# A minibinder on the helices and strands of a cold-shock protein

The surface that the binder covers on this target, a cold-shock protein from Bacillales, has two main parts. An N-terminal helix presents nonpolar side chains followed by basic ones, and nearby strands offer a patch of tyrosine, proline and isoleucine bordered by a serine-rich loop. The binder has 63 residues, with two helices and loops at both ends.

Target sequence: MFIMSVLETRKKERADTGTSKSMEELLFSKSEPTVLVLEKMLEDTIQLKVAGQKWIDRTWIPKEARNFFNTNGTFLYRLSSIHYKGKVLSESLAFADVSLLQEKMIEKLETGNIPIDKLVQQIETRRNILYQGYQPSGNILALFDGFSLKSSIFPTVKYQILQNLKCIFYICEIFHADNLYNLLYKCPYIKG

Starting binder sequence: MDFDFSGYSDDEKVEVLRALFREVQRYDREGDWDEARFYANEFSRVAHQEFPGGEWEKYNFDD

Computed backbone of the complex, before any changes:
């Protein structure tokens, strides 16, 4: 099959380049969430859009995420995206065990104005990476109700946020890699 | 990379997509994100060209 010849040609033509450090920090950081990394690098604010948010019970949570949660309490589903200058940078699905959150935090979640990663800065938590890699849109859509992704493959991170060893959030985040690349490597205002 | 898919069955086209996806996964694991992005863009270009309705998504791409 000619695909092997094409792959071999690409290997010979490959430009010698450095690692994409900013993408690495976004996809594989254990301690610093996407919004914080991007705002630091851009020296500017990222815009949150919440496409949907609803109260759910545990049985509504897909099996992949449900097994991480320890209570039979009330849960919140959030479908959101972050943007910069009109370009989507990432999209996220989150499940939250609100029975483990203080009322003040629940109120902030309900407003739909704050990224979860900024909200949890108020409390002592740990971020645990469950998956990093590329996923077909169909695999991602199995977790998303009502979210529309173009037919593609996406860099994807799945993680949980723990407080006192209990899962308070399960989050699946996909990245719009070309928008991020253009923002971080082709923008003349971004300093390396 | 230019591909001429004249005469290819859908299964043969999917095998090309699988080969490209394997390269994406390999370079992502190796930490070569520029190369992973290159193959991800090639995957998207071929998928859009040969399966404009997204029909490629019916096939399994997991290892």
């Amino acid at each position: 099959m000619f695909i092997m010849s094409v792959l071999e040609t690409r290997k010979k033509e490959r430009a010698d380049t450095g690692t994409s450090k900013s993408m690495e920090e976004l996809l594989f950081s254990k301690s610093e969430p996407t919004v914080l990394v991007l705002e630091k690098m851009l020296e500017d604010t990222i815009q949150l859009k919440v496409a949907g948010q609803k109260w759910i019970d545990r049985t509504w949570i897909p099996k992949e995420a449900r097994n991480f949660f320890n209570t039979n309490g009330t849960f919140l589903y959030r479908l959101s995206s972050i943007h910069y200058k009109g370009k989507v940078l990432s999209e996220s699905l989150a499940f939250a065990d609100v029975s483990l959150l203080q009322e003040k935090m629940i109120e902030k979640l309900e407003t739909g104005n704050i990224p979860i990663d900024k909200l949890v800065q108020q409390i002592e938590t740990r971020r645990n990476i469950l998956y990093q890699g590329y996923q077909p849109s169909g695999n991602i859509l199995a977790l998303f109700d009502g979210f529309s992704l173009k037919s593609s493959i996406f860099p994807t991170v799945k993680y949980q946020i723990l407080q006192n060893l209990k899962c308070i959030f399960y989050i699946c985040e996909i990245f719009h890699a070309d928008n991020l690349y253009n923002l971080l490597y082709k923008c003349p205002y971004i300093k390396g | 990379m230019d591909f001429d898919f004249s005469g290819y069955s859908d299964d043969e086209k999917v095998e090309v997509l699988r080969a490209l996806f394997r390269e994406v996964q390999r370079y992502d694991r190796e930490g070569d994100w520029d190369e992973a992005r290159f193959y991800a863009n090639e995957f998207s270009r071929v998928a859009h060209q040969e399966f404009p309705g997204g029909e490629w998504e019916k096939y399994n791409f997991d290892d």

All structures and outcomes here are computed, and none is measured. Each round makes one or two replacements in the baseline, the best design so far.

## The binder's helical face and flanking loops

Round 1 is Phe38Met + Asp62Ser. Phe38, in the binder's second helix, rests against target Arg10, while Asp62 in the tail grazes target Asn139. The variant's predicted affinity appears lower than the baseline's. It cannot be placed reliably on the target, so its contacts are unknown and neither replacement can be singled out.

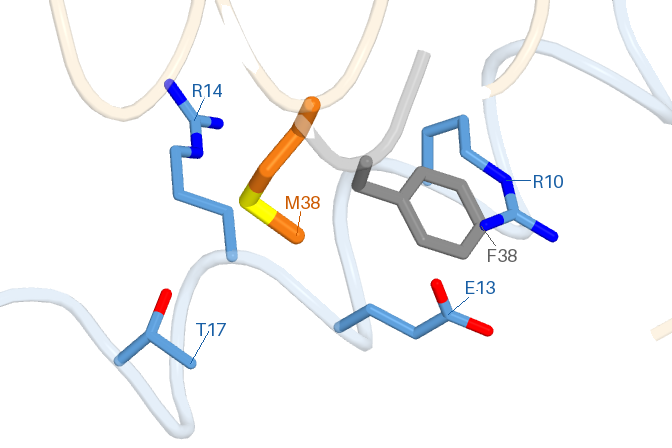
Phe38Met beside target Arg10 and Arg14, with the old side chain gray, the new one orange and target residues blue. These views use one predicted model apiece and draw its polar contacts as dashes; the text counts only contacts that most of the models share.

Round 2, Asp28Met + Ala36Phe, changes one residue in each helix, both in contact with target Tyr134. With these in the binder, predicted affinity falls. No dependable arrangement of the complex emerges; possibly the larger side chains crowd the tyrosine.

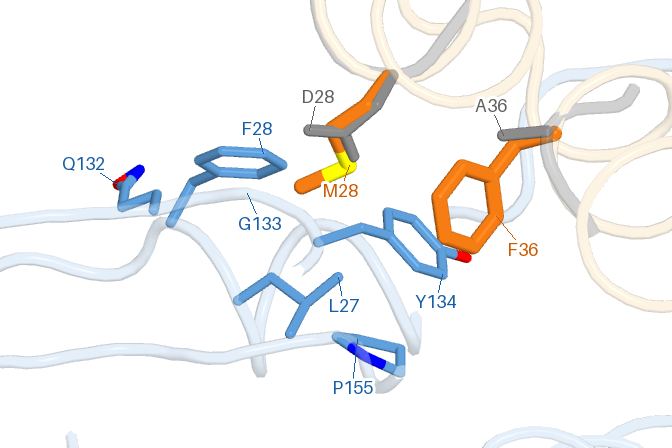
Asp28Met + Ala36Phe laid onto the baseline's pose, near target Phe28, Gly133 and Tyr134.

Round 3, Phe21Tyr, adds a hydroxyl to a first-helix ring that lies against target Tyr134, Pro136 and Ile153. The computed outlook for binding is negative. The variant's placement is uncertain, but a hydroxyl may be costly to bury in this largely nonpolar patch.

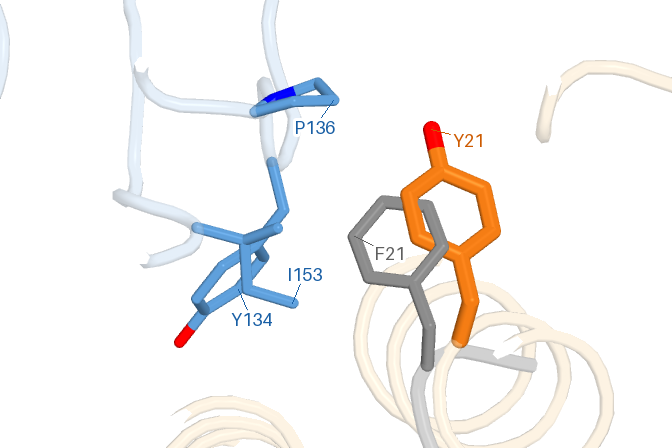
Phe21Tyr among target Tyr134, Pro136 and Ile153.

Round 4 is Asp4Thr + Ala36Ile. Asp4, in the binder's opening loop, only brushes target Phe2, and Ala36 meets target Tyr134. Adding the pair is expected to make binding weaker. There are no trustworthy new contacts to inspect. Both variants that enlarge Ala36 lose, which suggests limited room, although each carries a second replacement.

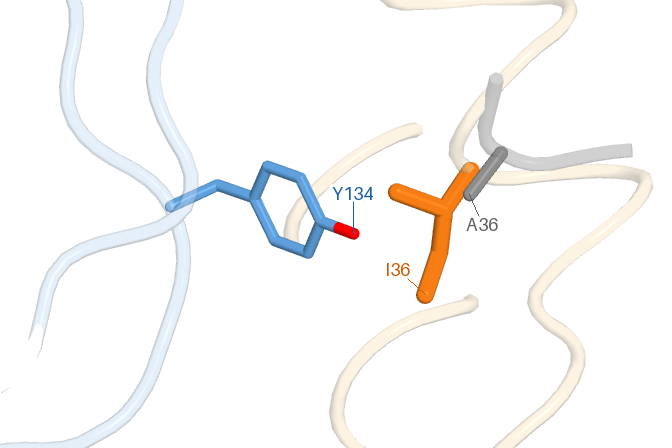
Ala36Ile next to target Tyr134.

Round 5, Gly54Ser, alters a residue of the binder's C-terminal loop that skims target Ser151. Its predicted effect is to reduce binding sharply, and the complex has no well-defined arrangement. So light a contact does not explain the loss. Perhaps the loop needs a backbone conformation that glycine adopts more easily than serine.

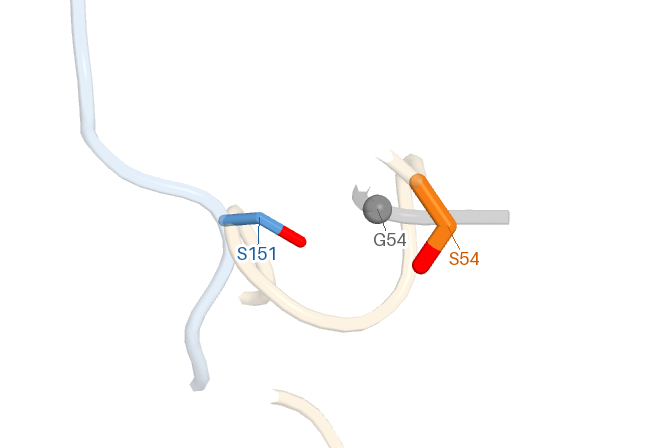
Gly54Ser laid onto the baseline's pose, near target Ser151.

## The start of the binder's second helix

Round 6 puts Glu35Ile into what is still the starting design. Glu35 forms salt bridges with target Arg10 and Arg14. Predicted affinity comes out higher, and the variant becomes the baseline.

Ile35 lies against target Lys11, and the binder shifts. Its Val16, Leu20 and Asp28 gain contacts with target Ile3, Met4 and Gly133, respectively. Its Phe21 and Asp28 lose their packing against target Tyr134, and its Glu23 leaves target Leu7. Salt bridges often yield little once the cost of shedding water is paid, so the advantage may come from a more hydrophobic fit along the target's N-terminal helix.

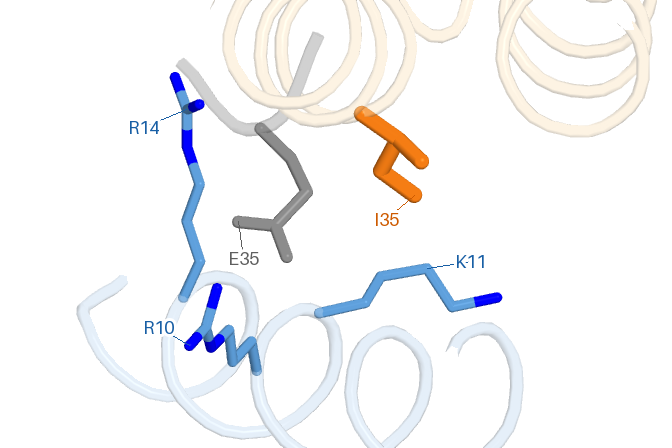
Glu35Ile with target Arg10, Lys11 and Arg14.

Round 7 is Met1Gly + Trp33Arg. The backbone of binder Met1 hydrogen-bonds to target Arg10, while Trp33 spreads over target Glu24, Glu25, Phe28 and Gln132. When both replacements go in, computed affinity drops. Gly1 keeps the backbone bond, but Arg33 retains only Glu24 and Phe28. Binder Asp28 also loses target Gly133 and a hydrogen bond to the Tyr134 backbone. Despite new contacts elsewhere, losing the broad indole ring is a plausible cause, though it is not tested alone.

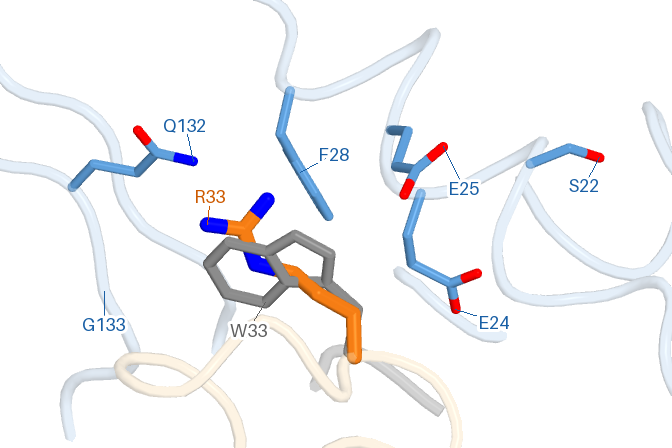
Trp33Arg near target Glu24, Glu25, Phe28 and Gln132.

## The target's strand patch and its borders

Round 8 is Ser44Ala + Trp56Tyr. Binder Ser44 sits at the fringe of target Ser152 and Ile153. Trp56, in the C-terminal loop, contacts target Pro136, Ser151 and Ser152 and hydrogen-bonds to Ser151. The predicted binding outlook is strongly positive, and both replacements enter the baseline.

Ala44 remains peripheral, and Tyr56 touches just the two serines, without the hydrogen bond. Binder Arg37 gains target Glu24, binder Phe43 gains target Ser152, and binder Glu57 trades target Ser137 and Ser151 for Leu141. The smaller ring may let its neighbors settle, and alanine may steady the helix; this round cannot separate the two effects.

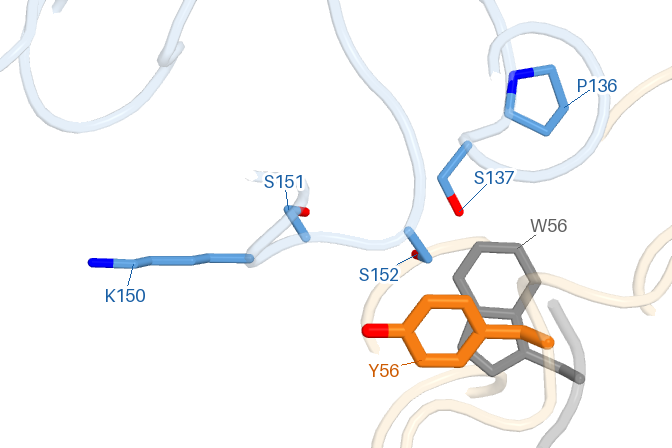
Trp56Tyr beside target Pro136, Ser151 and Ser152.

Round 9, Ala40Arg + Phe43Met, changes successive turns of the second helix. Ala40 sits against target Tyr134 and Ile153, and Phe43 against target Pro136, Ser152 and Ile153. Adding these replacements is predicted to make binding much weaker. The variant finds no convincing position on the target. A long, charged side chain in a small nonpolar space could be responsible, as could the missing aromatic ring.

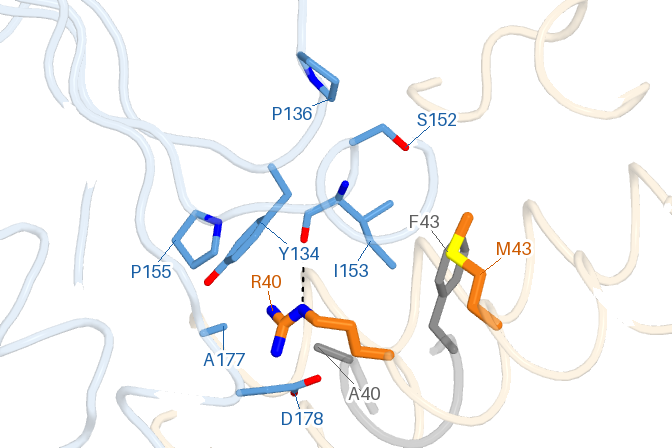
Ala40Arg + Phe43Met near target Tyr134, Pro136, Ser152 and Ile153.

Round 10 tries Phe21Tyr in the current baseline, where Phe21 contacts target Gln135 and Pro136. What it does is reduce modelled binding greatly. Tyr21 meets target Ile153 instead, binder Tyr56 leaves target Ser151, and the backbone of binder Phe61 loses its hydrogen bond to target Asn139. The hydroxyl is thus disfavored in two settings, probably because the site suits a wholly nonpolar ring.

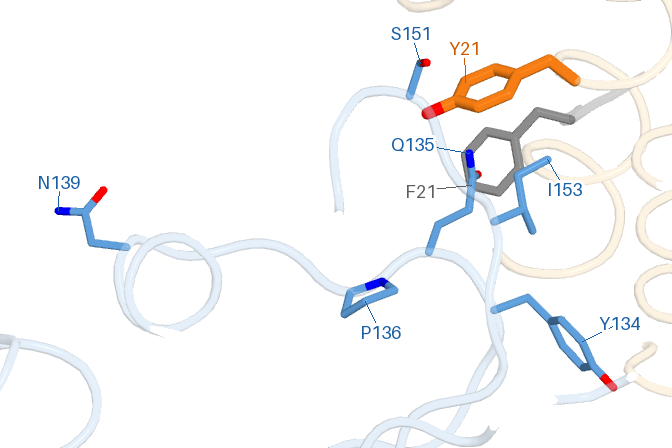
Phe21Tyr among target Gln135, Pro136, Asn139 and Ile153.

Round 11 is Glu42Gln + Asp62Val. Binder Glu42 leans on target Leu7, and Asp62 now hydrogen-bonds to target Asn139. Computed affinity appears far lower than the baseline's, with no reliable geometry for the complex. Valine's side chain cannot form a hydrogen bond, which may matter, but the pair also removes two negative charges and the cause stays unresolved.

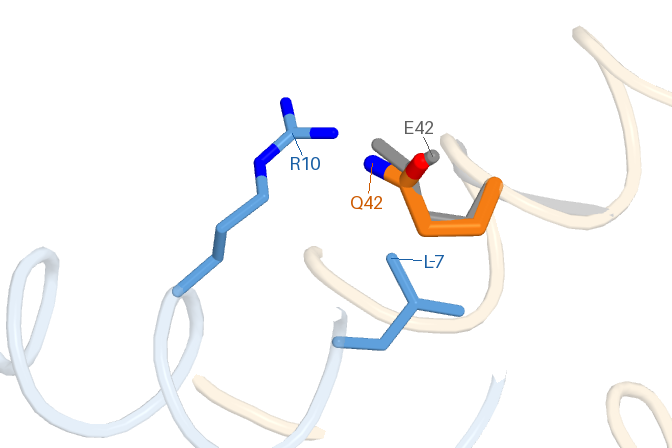
Glu42Gln laid onto the baseline's pose, near target Leu7 and Arg10.

## Around target Leu141, Tyr134 and Ser152

Round 12, Glu57Asp, takes one methylene from the binder side chain that touches target Leu141. With this in the binder, predicted affinity falls steeply. Asp57 makes no lasting contact with the target, and the binder sits differently. Since the charge is unchanged, the likely issue is reach or an altered loop shape.

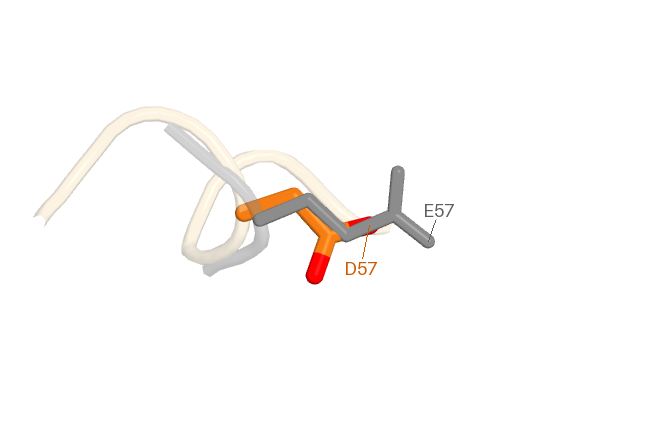
Glu57Asp with the old binder laid onto the new pose and no target residue close enough to be drawn.

Round 13 is Asp28Ser + Glu57Lys. Binder Asp28 contacts target Gly133 and hydrogen-bonds to the Tyr134 backbone, while Glu57 rests on target Leu141. The computed outlook is positive, and both replacements are carried forward.

Ser28 has no consistent target partner. Lys57 keeps the Leu141 contact and adds a hydrogen bond to the backbone of target Leu149, while binder Phe21 exchanges target Gln135 for Ile153. Lysine seems well suited here, with a hydrocarbon stem for the leucine and an amino group for a backbone carbonyl, although Ser28 may share the credit.

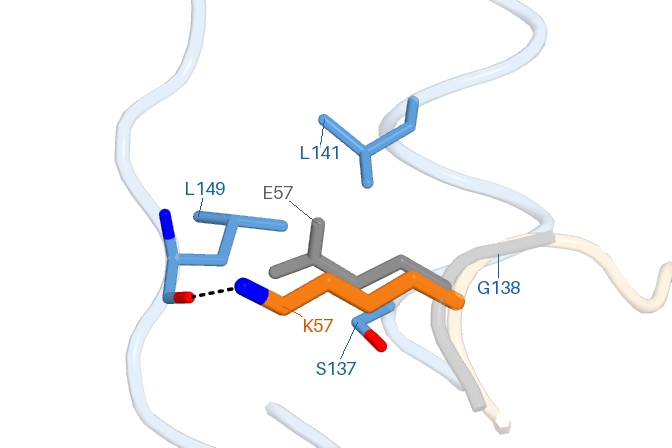
Glu57Lys near target Gly138, Leu141 and Leu149.

Round 14, Ala40Gly, removes the binder methyl group that sits against target Tyr134 and Ile153. The replacement is expected to make binding far weaker. Gly40 loses the tyrosine and scarcely reaches the isoleucine, and a new contact between binder Trp33 and target Gly133 does not compensate. Glycine probably leaves a gap and may also loosen the helix.

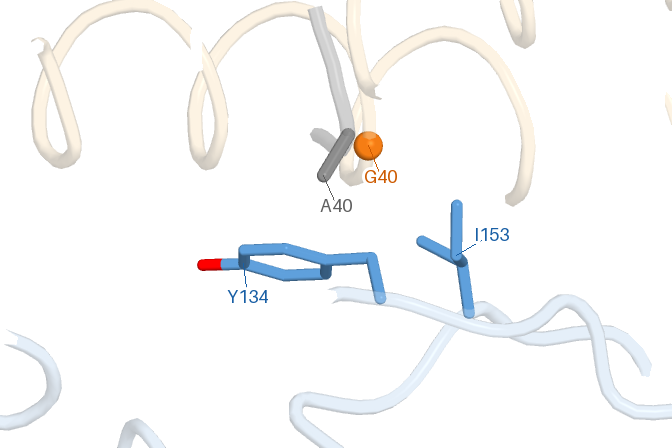
Ala40Gly beside target Tyr134 and Ile153.

Round 15, Lys57Tyr, replaces the binder lysine that spans target Leu141 and the Leu149 backbone. Its effect is to reduce predicted binding. Tyr57 preserves both interactions and adds packing against target Ser137 and Leu149, so the contacts do not explain the decline. Lysine's flexibility or charge may be what counts.

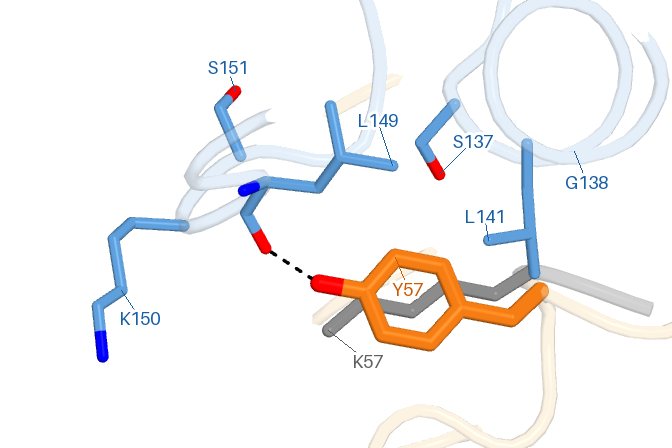
Lys57Tyr among target Ser137, Leu141 and Leu149.

Round 16, Tyr56Trp, restores the original residue where binder Tyr56 now contacts only target Ser152. Predicted affinity comes out lower than the baseline's. Trp56 covers target Pro136, Ser137, Gly138 and Ser152, but binder Lys57 moves from target Leu141 to Gly138, and binder Phe3 loses target Val6 and Leu7. The larger ring seems to gain local contact at the expense of the fit elsewhere. This single replacement supports a contribution from Tyr56 in round 8.

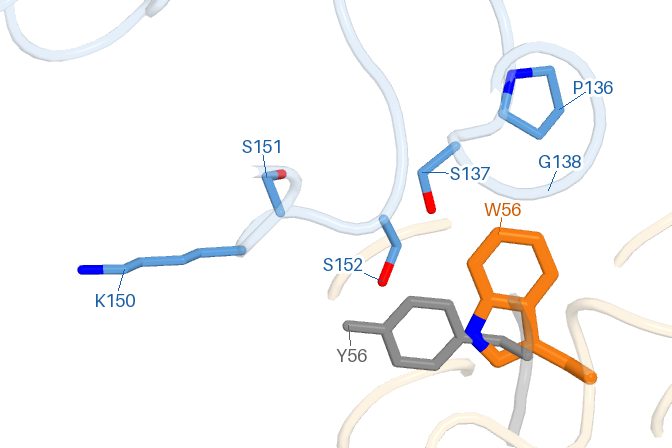
Tyr56Trp beside target Pro136, Ser137, Gly138 and Ser152.

## The interface as a whole

The best design overall is that of round 13. It carries Asp28Ser + Glu35Ile + Ser44Ala + Trp56Tyr + Glu57Lys and is predicted to bind far better than the starting binder.

Final binder sequence: MDFDFSGYSDDEKVEVLRALFREVQRYSREGDWDIARFYANEFARVAHQEFPGGEYKKYNFDD

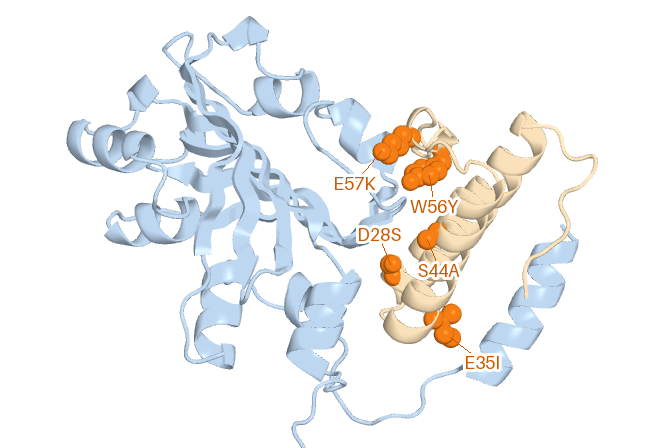
The whole final complex, with the target pale blue, the binder pale orange and side chains that differ from the start as orange spheres.

Along the target's N-terminal helix, the predictions favor hydrophobic coverage. Binder Phe3, Phe5, Val16, Ala19 and Leu20 cover its nonpolar stretch, while Ile35 and Phe38 lie against its basic residues. At position 35, isoleucine is preferred even to a salt-bridging glutamate. On the strand patch of target Tyr134, Pro136 and Ile153, they favor close nonpolar packing, with phenylalanine at binder position 21 and alanine at 40. Keeping binder Phe43, a small residue at 36, and Trp33 over target Glu24 and Phe28 also looks prudent, though that evidence comes from paired replacements.

In the binder's C-terminal loop, the predictions favor glycine at 54, tyrosine over tryptophan at 56, and a long, flexible hydrogen-bond donor at 57 that reaches target Leu141 and the Leu149 backbone. They argue against a hydroxyl on ring 21, the loss of the methyl at 40, a shortened side chain at 57, and bulkier loop residues whose only merit is that they touch more of the target.